Editing a nanobody against a cyclic-phosphate processing Receiver domain

The target was a cyclic-phosphate processing Receiver domain-containing protein, or possibly one domain of it, with this sequence: MIMGYQLFLDDIRYPSKYYSTEMVLCRSYDEAVKYVEEHGIPEFISFDHDLGDTSDNEKTGYSFAKFLIDYMIDNGISTEFKYNIHSSNPVGADNIDSYLKAGFKYLRENM

The site was a mostly helical surface where tyrosines and aliphatic residues lay among charged and polar ones. The binder was a nanobody (VHH) that started as: QVQLAETGGGLVQPGGARTLSCAASESISSMFLMGWYRQAPGKPRELVAEILPEGDTIYGDSLKGRFTISRDNAANTVNLQMNNLAPEDTALYYCNAELIRNRKIYDYWGQGTQVTVSS

Co-folded model of the target and the binder:
């Protein structure tokens, strides 16, 4: 069991470009979802928005933000994780930030 | 069951504007979010816009500025104003709502309204 880990979500880049600490690197939405389902919510997440998903059901960093809030609600987890958004897509970054803030507010007020 | 009904679709000339409306069978103030998705034939469904409980807005890639989502509490609708429409905006537009109840998240979808931008 990993106690208190940090997650870096990006399809191409490496955490060492942005952070000096060791982080769990996930290259896709599916990989990140699987890791959280196995190890729980990380204490810190650095999000990219554009994950290079070319499938018919494109998943992005915004998709992962939604998954995290849903997971926390489903599992009764109210401890907020810290985060940064290292995406160069400003609309995507704003979307992630807005959603997480709304989700955390819901959790504080209802859990 | 929450029911969602979209209106406002139709044929539009390039450069034109259109407002879509989504009426809900329950108060829109009870939803965690409401929004719009679209799907063109042979393409994946994509996010257009969402509105959050405190009024913050979410937009799909390249749509912010042309499309504006808003809430009308008096009409109990969520509206999508679309400006400067182009043929690539042709799609079936779906209303979506998320409701959180008893620590479960429920998604509701409308039947969709077609917007067709002529070439």
């Amino acid at each position: 069991m990993i106690m208190g880990y940090q997650l870096f979500l990006d399809d191409i880049r490496y955490p060492s470009k942005y952070y000096s600490t060791e982080m769990v690197l996930c290259r896709s939405y599916d990989e990140a979802v699987k890791y959280v389902e196995e190890h729980g919510i990380p204490e810190f997440i650095s999000f990219d928005h554009d994950l290079g998903d070319t499938s018919d059901n494109e998943k992005t960093g915004y998709s992962f933000a939604k998954f995290l809030i849903d997971y926390m609600i489903d599992n009764g987890i109210s401890t907020e994780f810290k985060y940064n958004i290292h995406s160069s897509n400003p609309v995507g970054a704003d979307n992630i930030d807005s959603y997480l803030k709304a989700g955390f507010k819901y959790l504080r007020e209802n859990m | 069951q929450v029911q969602l009904a979209e209106t406002g679709g139709g044929l539009v000339q390039p450069g034109g504007a259109r407002t879509l409306s989504c009426a809900a069978s329950e108060s829109i103030s009870s939803m965690f979010l409401m929004g719009w998705y679209r799907q063109a034939p042979g393409k994946p469904r994509e996010l257009v816009a969402e509105i959050l409980p405190e009024g913050d807005t979410i937009y799909g890639d390249s749509l912010k500025g042309r499309f504006t989502i808003s809430r009308d509490n008096a009409a109990n609708t969520v509206n999508l104003q679309m400006n400067n429409l182009a043929p690539e905006d042709t799609a079936l537009y779906y209303c979506n709502a998320e409701l959180i109840r008893n620590r479960k998240i429920y998604d509701y979808w409308g039947q969709g309204t077609q917007v067709t931008v002529s070439s």

All structures and outcomes here were computed, and none was tested in the laboratory. Residues are numbered sequentially along each chain, not by an antibody scheme. Each design was made from, and compared with, the best one up to that point, called the parent.

The first design combined Ile58Gln and Tyr59Ile in CDR2. Ile58 had rested against the target's Tyr62 and Asn95, and the backbone of Tyr59 had hydrogen-bonded to Asn95. The pair was predicted to bind far worse. No reliable arrangement of the complex emerged. Polar glutamine may have been a poor cover for the tyrosine ring, but either edit could have been responsible.

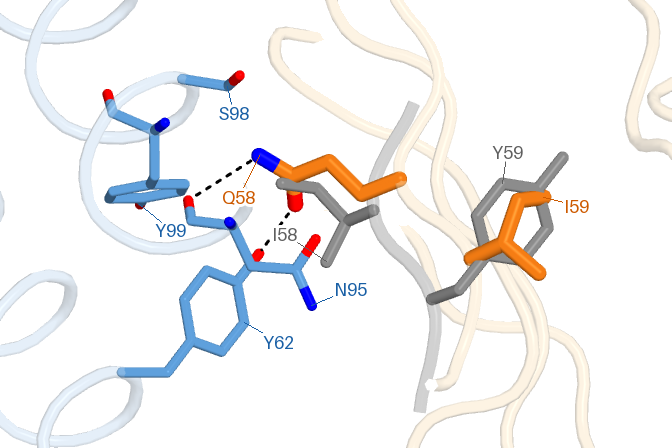
Ile58Gln and Tyr59Ile, with old side chains in gray, new ones in orange, and target Tyr62, Asn95, Ser98 and Tyr99 in blue. In every panel, a dashed line is a polar contact in that particular model; a bond that most other predictions lack is treated as absent in the text.

Glu50Asp shortened a CDR2 side chain that had formed a hydrogen bond with target Tyr62 and a salt bridge with target Lys66. This was expected to hurt badly, and the binder could not be placed with confidence. Since aspartate kept the charge, the reach of the carboxylate probably mattered.

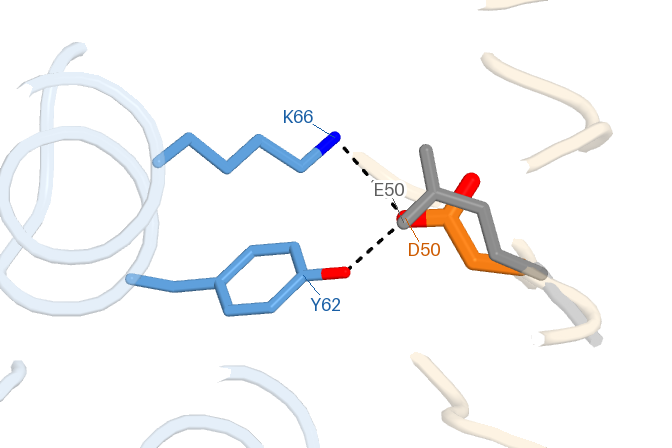
Glu50Asp beside target Tyr62 and Lys66.

Another CDR2 design paired Glu54Trp with Tyr59Asp. Glu54 had lain against target Lys105 in a salt bridge, while Tyr59 had its backbone bond to target Asn95. The design was predicted to bind worse. The tryptophan touched target Ala102 and Lys105, the backbone bond survived, and a contact with target Tyr99 passed from the binder's Leu52 to Ile58. The bulky ring may have nudged the loop.

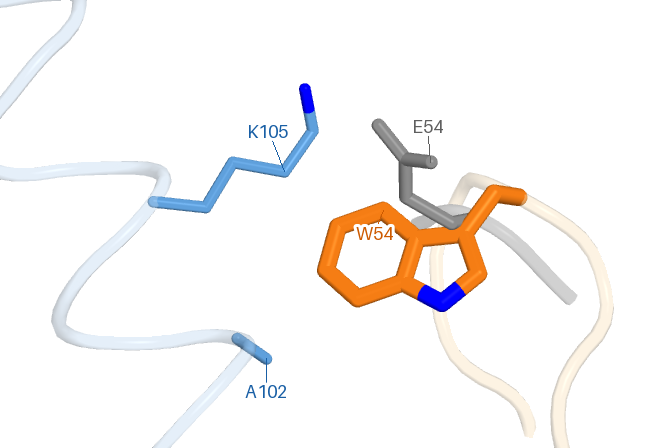
Glu54Trp with target Ala102 and Lys105.

In CDR1, Leu33Gln replaced a leucine that had packed against target Tyr99. The edit was predicted to be very damaging. The glutamine hydrogen-bonded to target Lys66 instead, which apparently did not repay the loss of nonpolar contact with the ring.

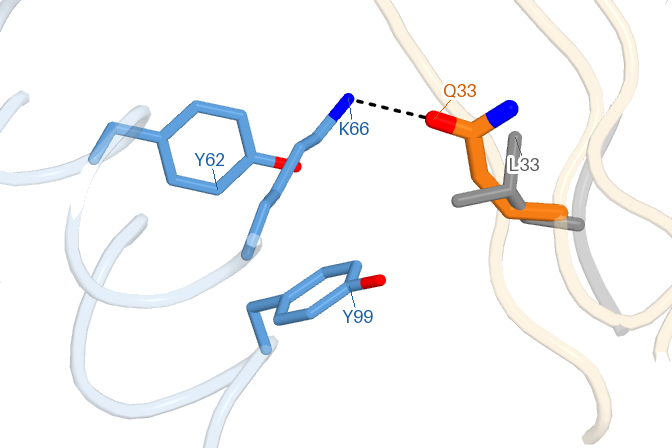
Leu33Gln among target Tyr62, Lys66 and Tyr99.

Leu52Trp enlarged a CDR2 residue nestled against the target's Ser98, Tyr99 and Ala102. Predicted binding was much worse, with no dependable model of the complex. A spot so close to the helix probably had too little room for an indole.

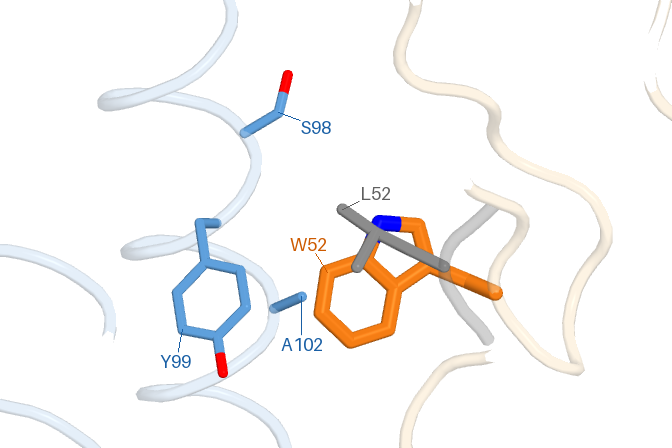
Leu52Trp next to target Ser98, Tyr99 and Ala102.

Tyr59Arg came with Ile105Val in CDR3. Tyr59 had bonded to target Asn95 through its backbone, and Ile105 had leaned on target Asp70 and Ile73. Together the edits were expected to hurt. Yet those contacts all persisted, and the arginine added a salt bridge to target Asp94, so the contacts did not explain the result.

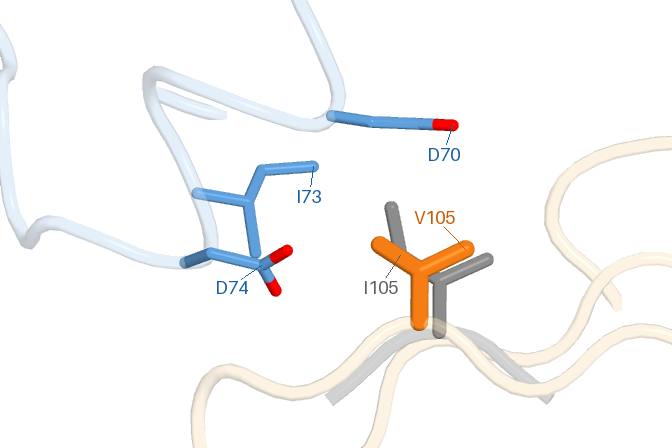
Ile105Val near target Asp70, Ile73 and Asp74.

The next design carried Glu50Lys and Lys104His. Glu50 had held the target's Tyr62 and Lys66, whereas Lys104 in CDR3 had only grazed target Asp74. The design was predicted to bind far worse and had no well-defined binding position. A positive charge facing Lys66 was the likely cause, though the histidine was not tested separately.

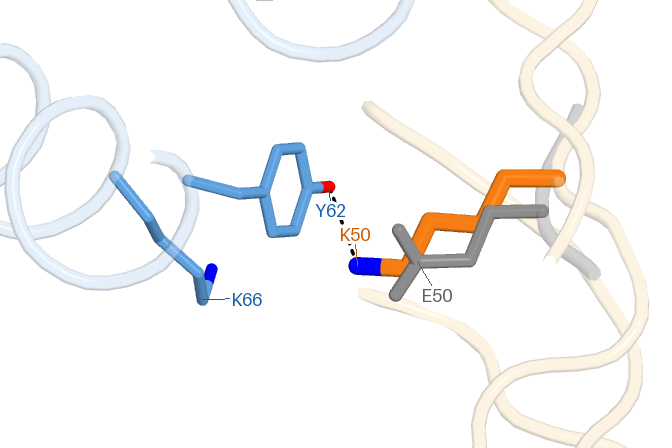
Glu50Lys with target Tyr62 and Lys66.

Arg103Val changed a CDR3 residue in only light contact with the target's Ile73, Asp74 and Gly76. It was predicted to be highly damaging, leaving the binder's placement uncertain. Such faint contacts did not account for this; perhaps the branched valine altered the shape of the loop.

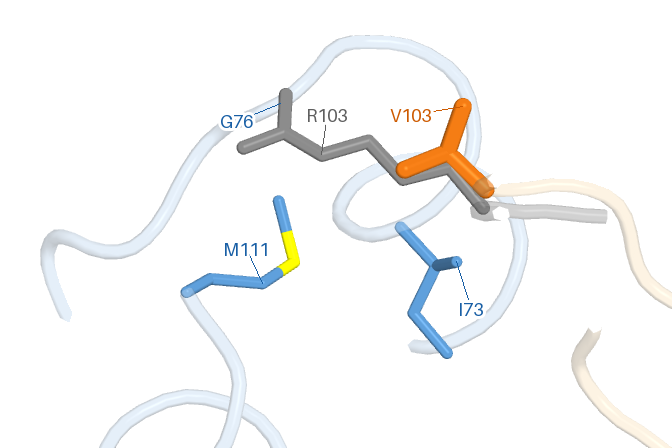
Arg103Val near target Ile73, Gly76 and Met111.

Leu33Glu and Glu50Ser were made together. Leu33 had covered target Tyr99, and Glu50 had bonded to target Tyr62 and Lys66. The combination was expected to hurt greatly, and no trustworthy complex resulted. A carboxylate at position 33 seemingly could not make up for removing both the leucine and the original carboxylate.

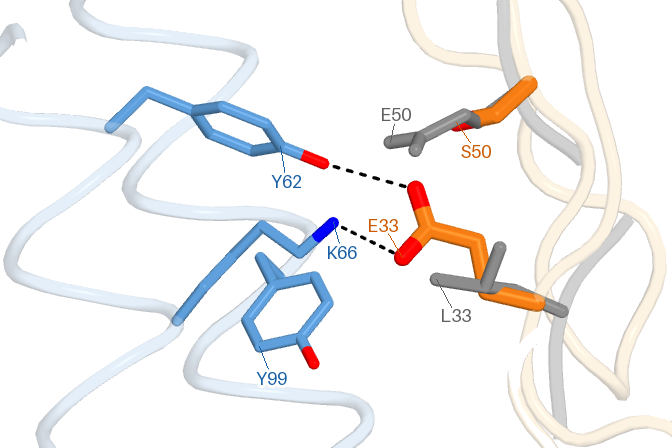
Leu33Glu and Glu50Ser with target Tyr62, Lys66 and Tyr99.

Glu54Trp was then made alone, again replacing the salt-bridge partner of target Lys105. This design was predicted to bind far worse, with no settled position on the target. Tryptophan was thus unfavorable by itself, plausibly through its bulk. Why the loss had been milder alongside Tyr59Asp was unclear.

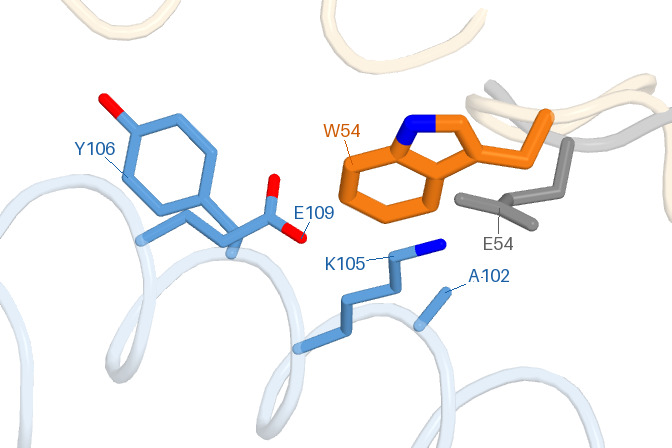
Glu54Trp beside target Ala102, Lys105, Tyr106 and Glu109.

Leu33Ile and Ile58Phe exchanged hydrophobic residues for others of different shape. Leu33 had touched target Tyr99, and Ile58 target Tyr62 and Asn95. The pair was predicted to be severely damaging, and the complex could not be modelled reliably. Shape as well as hydrophobicity appeared to count at one or both positions.

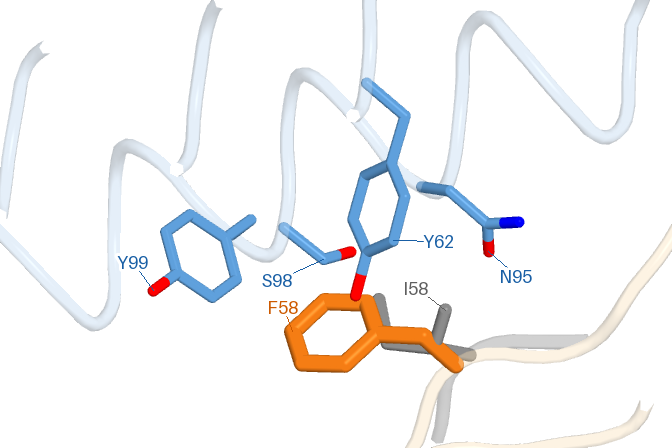
Ile58Phe among target Tyr62, Asn95, Ser98 and Tyr99.

Pro53Tyr replaced a CDR2 proline that had just brushed target Ala102. The design was predicted to bind better and became the parent. The tyrosine lay against target Ala102 and Tyr106 and hydrogen-bonded to the backbone of the latter. The gain could have come from these contacts or from freeing the loop of proline's constraint.

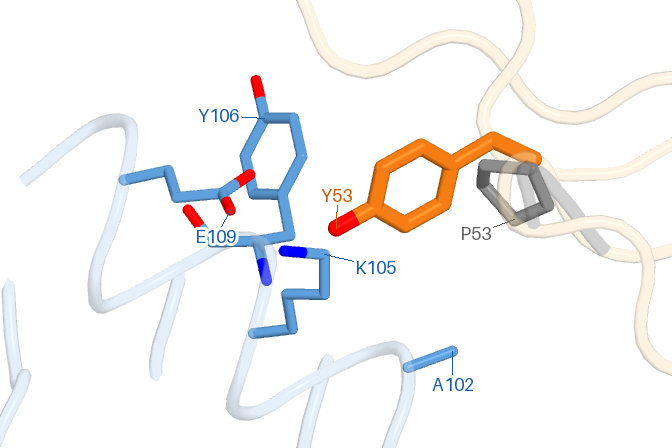
Pro53Tyr with target Ala102, Lys105, Tyr106 and Glu109.

On this parent, the reversion Tyr53Pro was combined with Asn102Arg in CDR3. Tyr53 had engaged target Ala102 and Tyr106, while the binder's Asn102 had no lasting contact. The edits were expected to hurt considerably. Proline again scarcely reached Ala102, and the arginine found no steady partner. Restoring proline probably explained some of the loss, though the arginine may have added to it.

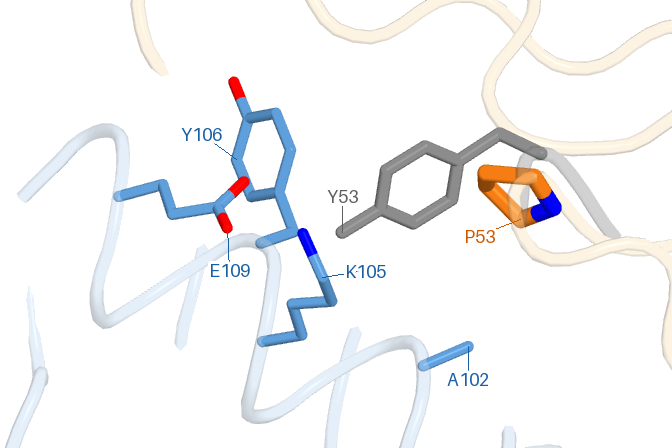
Tyr53Pro near target Ala102, Lys105, Tyr106 and Glu109.

Tyr53Val put a small aliphatic residue in place of the same ring on target Ala102 and Tyr106. It was predicted to be tolerated, faring about the same, and the parent kept its tyrosine. Valine made no persistent contact, and the binder's Phe32 lost touch with target Tyr106. This suggested that removing proline had mattered more than the tyrosine's contacts.

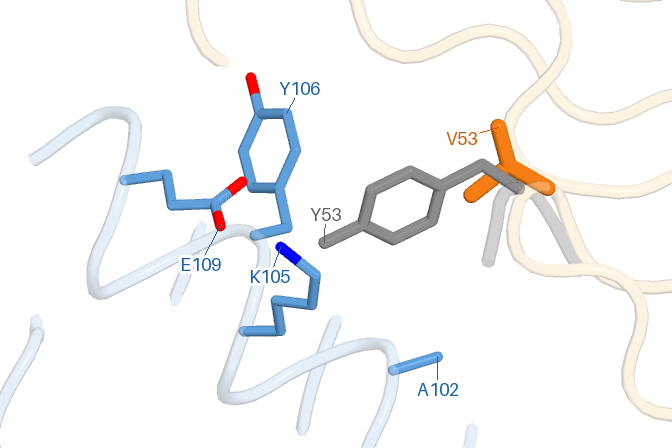
Tyr53Val beside target Ala102, Lys105, Tyr106 and Glu109.

Glu54Asn was paired with Asp107Glu in CDR3. In this parent, Glu54 had rested on target Lys105 but sat near the like charge of target Glu109, and Asp107 had no stable contact. The pair was predicted to be advantageous, and both edits were carried forward. Asn54 touched target Ala102, the binder's Tyr53 gained a hydrogen bond to Glu109, and Glu107 remained without a partner. A small neutral residue at 54 may have relieved repulsion, although neither edit was isolated.

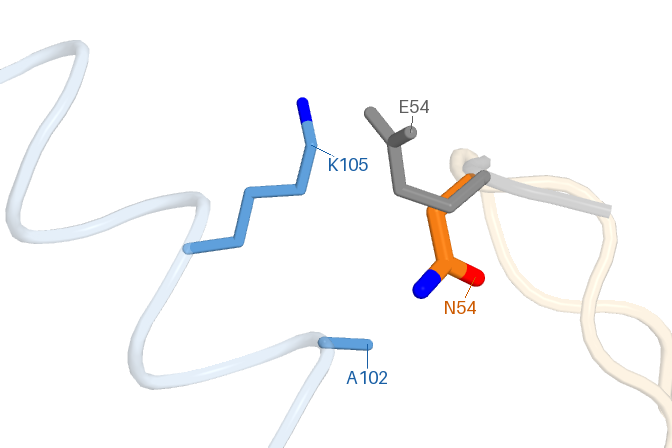
Glu54Asn with target Ala102 and Lys105.

Glu98Leu and Ile105Met both fell in CDR3. Glu98 had formed a salt bridge with target Lys66, and Ile105 had contacted target Asp70 and Ile73. The design was predicted to bind better and replaced the parent. Leu98 only skimmed target Tyr99, and Met105 kept just the Asp70 contact, so the contacts offered no clear reason. With the binder's Glu50 already serving Lys66, a second carboxylate may have cost more to bury than it returned, but the credit could not be divided.

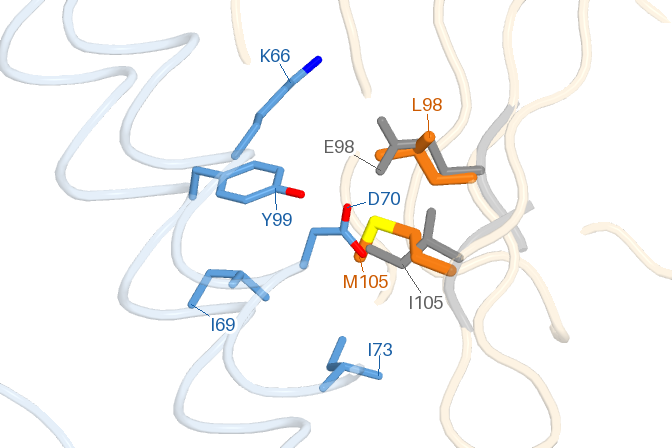
Ile105Met and Glu98Leu among target Lys66, Ile69, Asp70, Ile73 and Tyr99.

That design was the best overall, with a confidently modelled interface, and was predicted to bind far better than the start. It carried Pro53Tyr, Glu54Asn, Glu98Leu, Ile105Met and Asp107Glu: QVQLAETGGGLVQPGGARTLSCAASESISSMFLMGWYRQAPGKPRELVAEILYNGDTIYGDSLKGRFTISRDNAANTVNLQMNNLAPEDTALYYCNALLIRNRKMYEYWGQGTQVTVSS

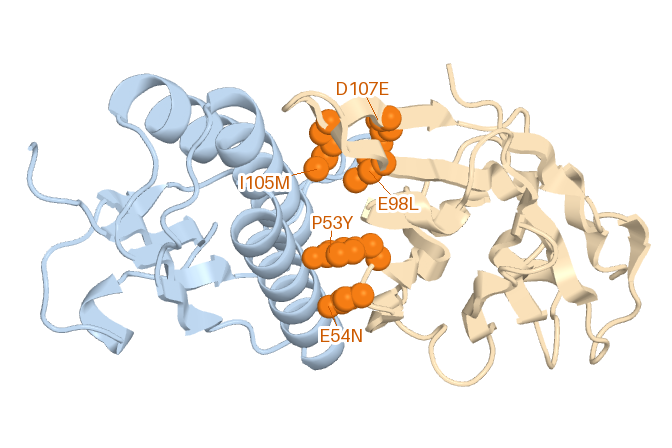
The whole final complex, with the target in pale blue, the binder in pale orange, and side chains that differ from the start as orange spheres.

The predictions favored keeping the center of the interface intact. That meant a full-length glutamate at binder position 50 for target Tyr62 and Lys66, leucines at 33 and 52 against target Tyr99, and probably isoleucine at 58 against Tyr62. The binder's Phe32, Tyr37, Leu47 and Ile100 also supported the interface but were never varied. Around this core, the predictions favored tyrosine or valine over proline at 53 and retaining arginine at 103. On the evidence of paired edits, they also favored a small neutral residue at 54, leucine at 98 and methionine at 105. They argued against shortening or reversing the charged side chain at 50, polar residues at 33, and tryptophan at 52 or 54. A new hydrogen bond or salt bridge was not in itself a sign of better predicted binding.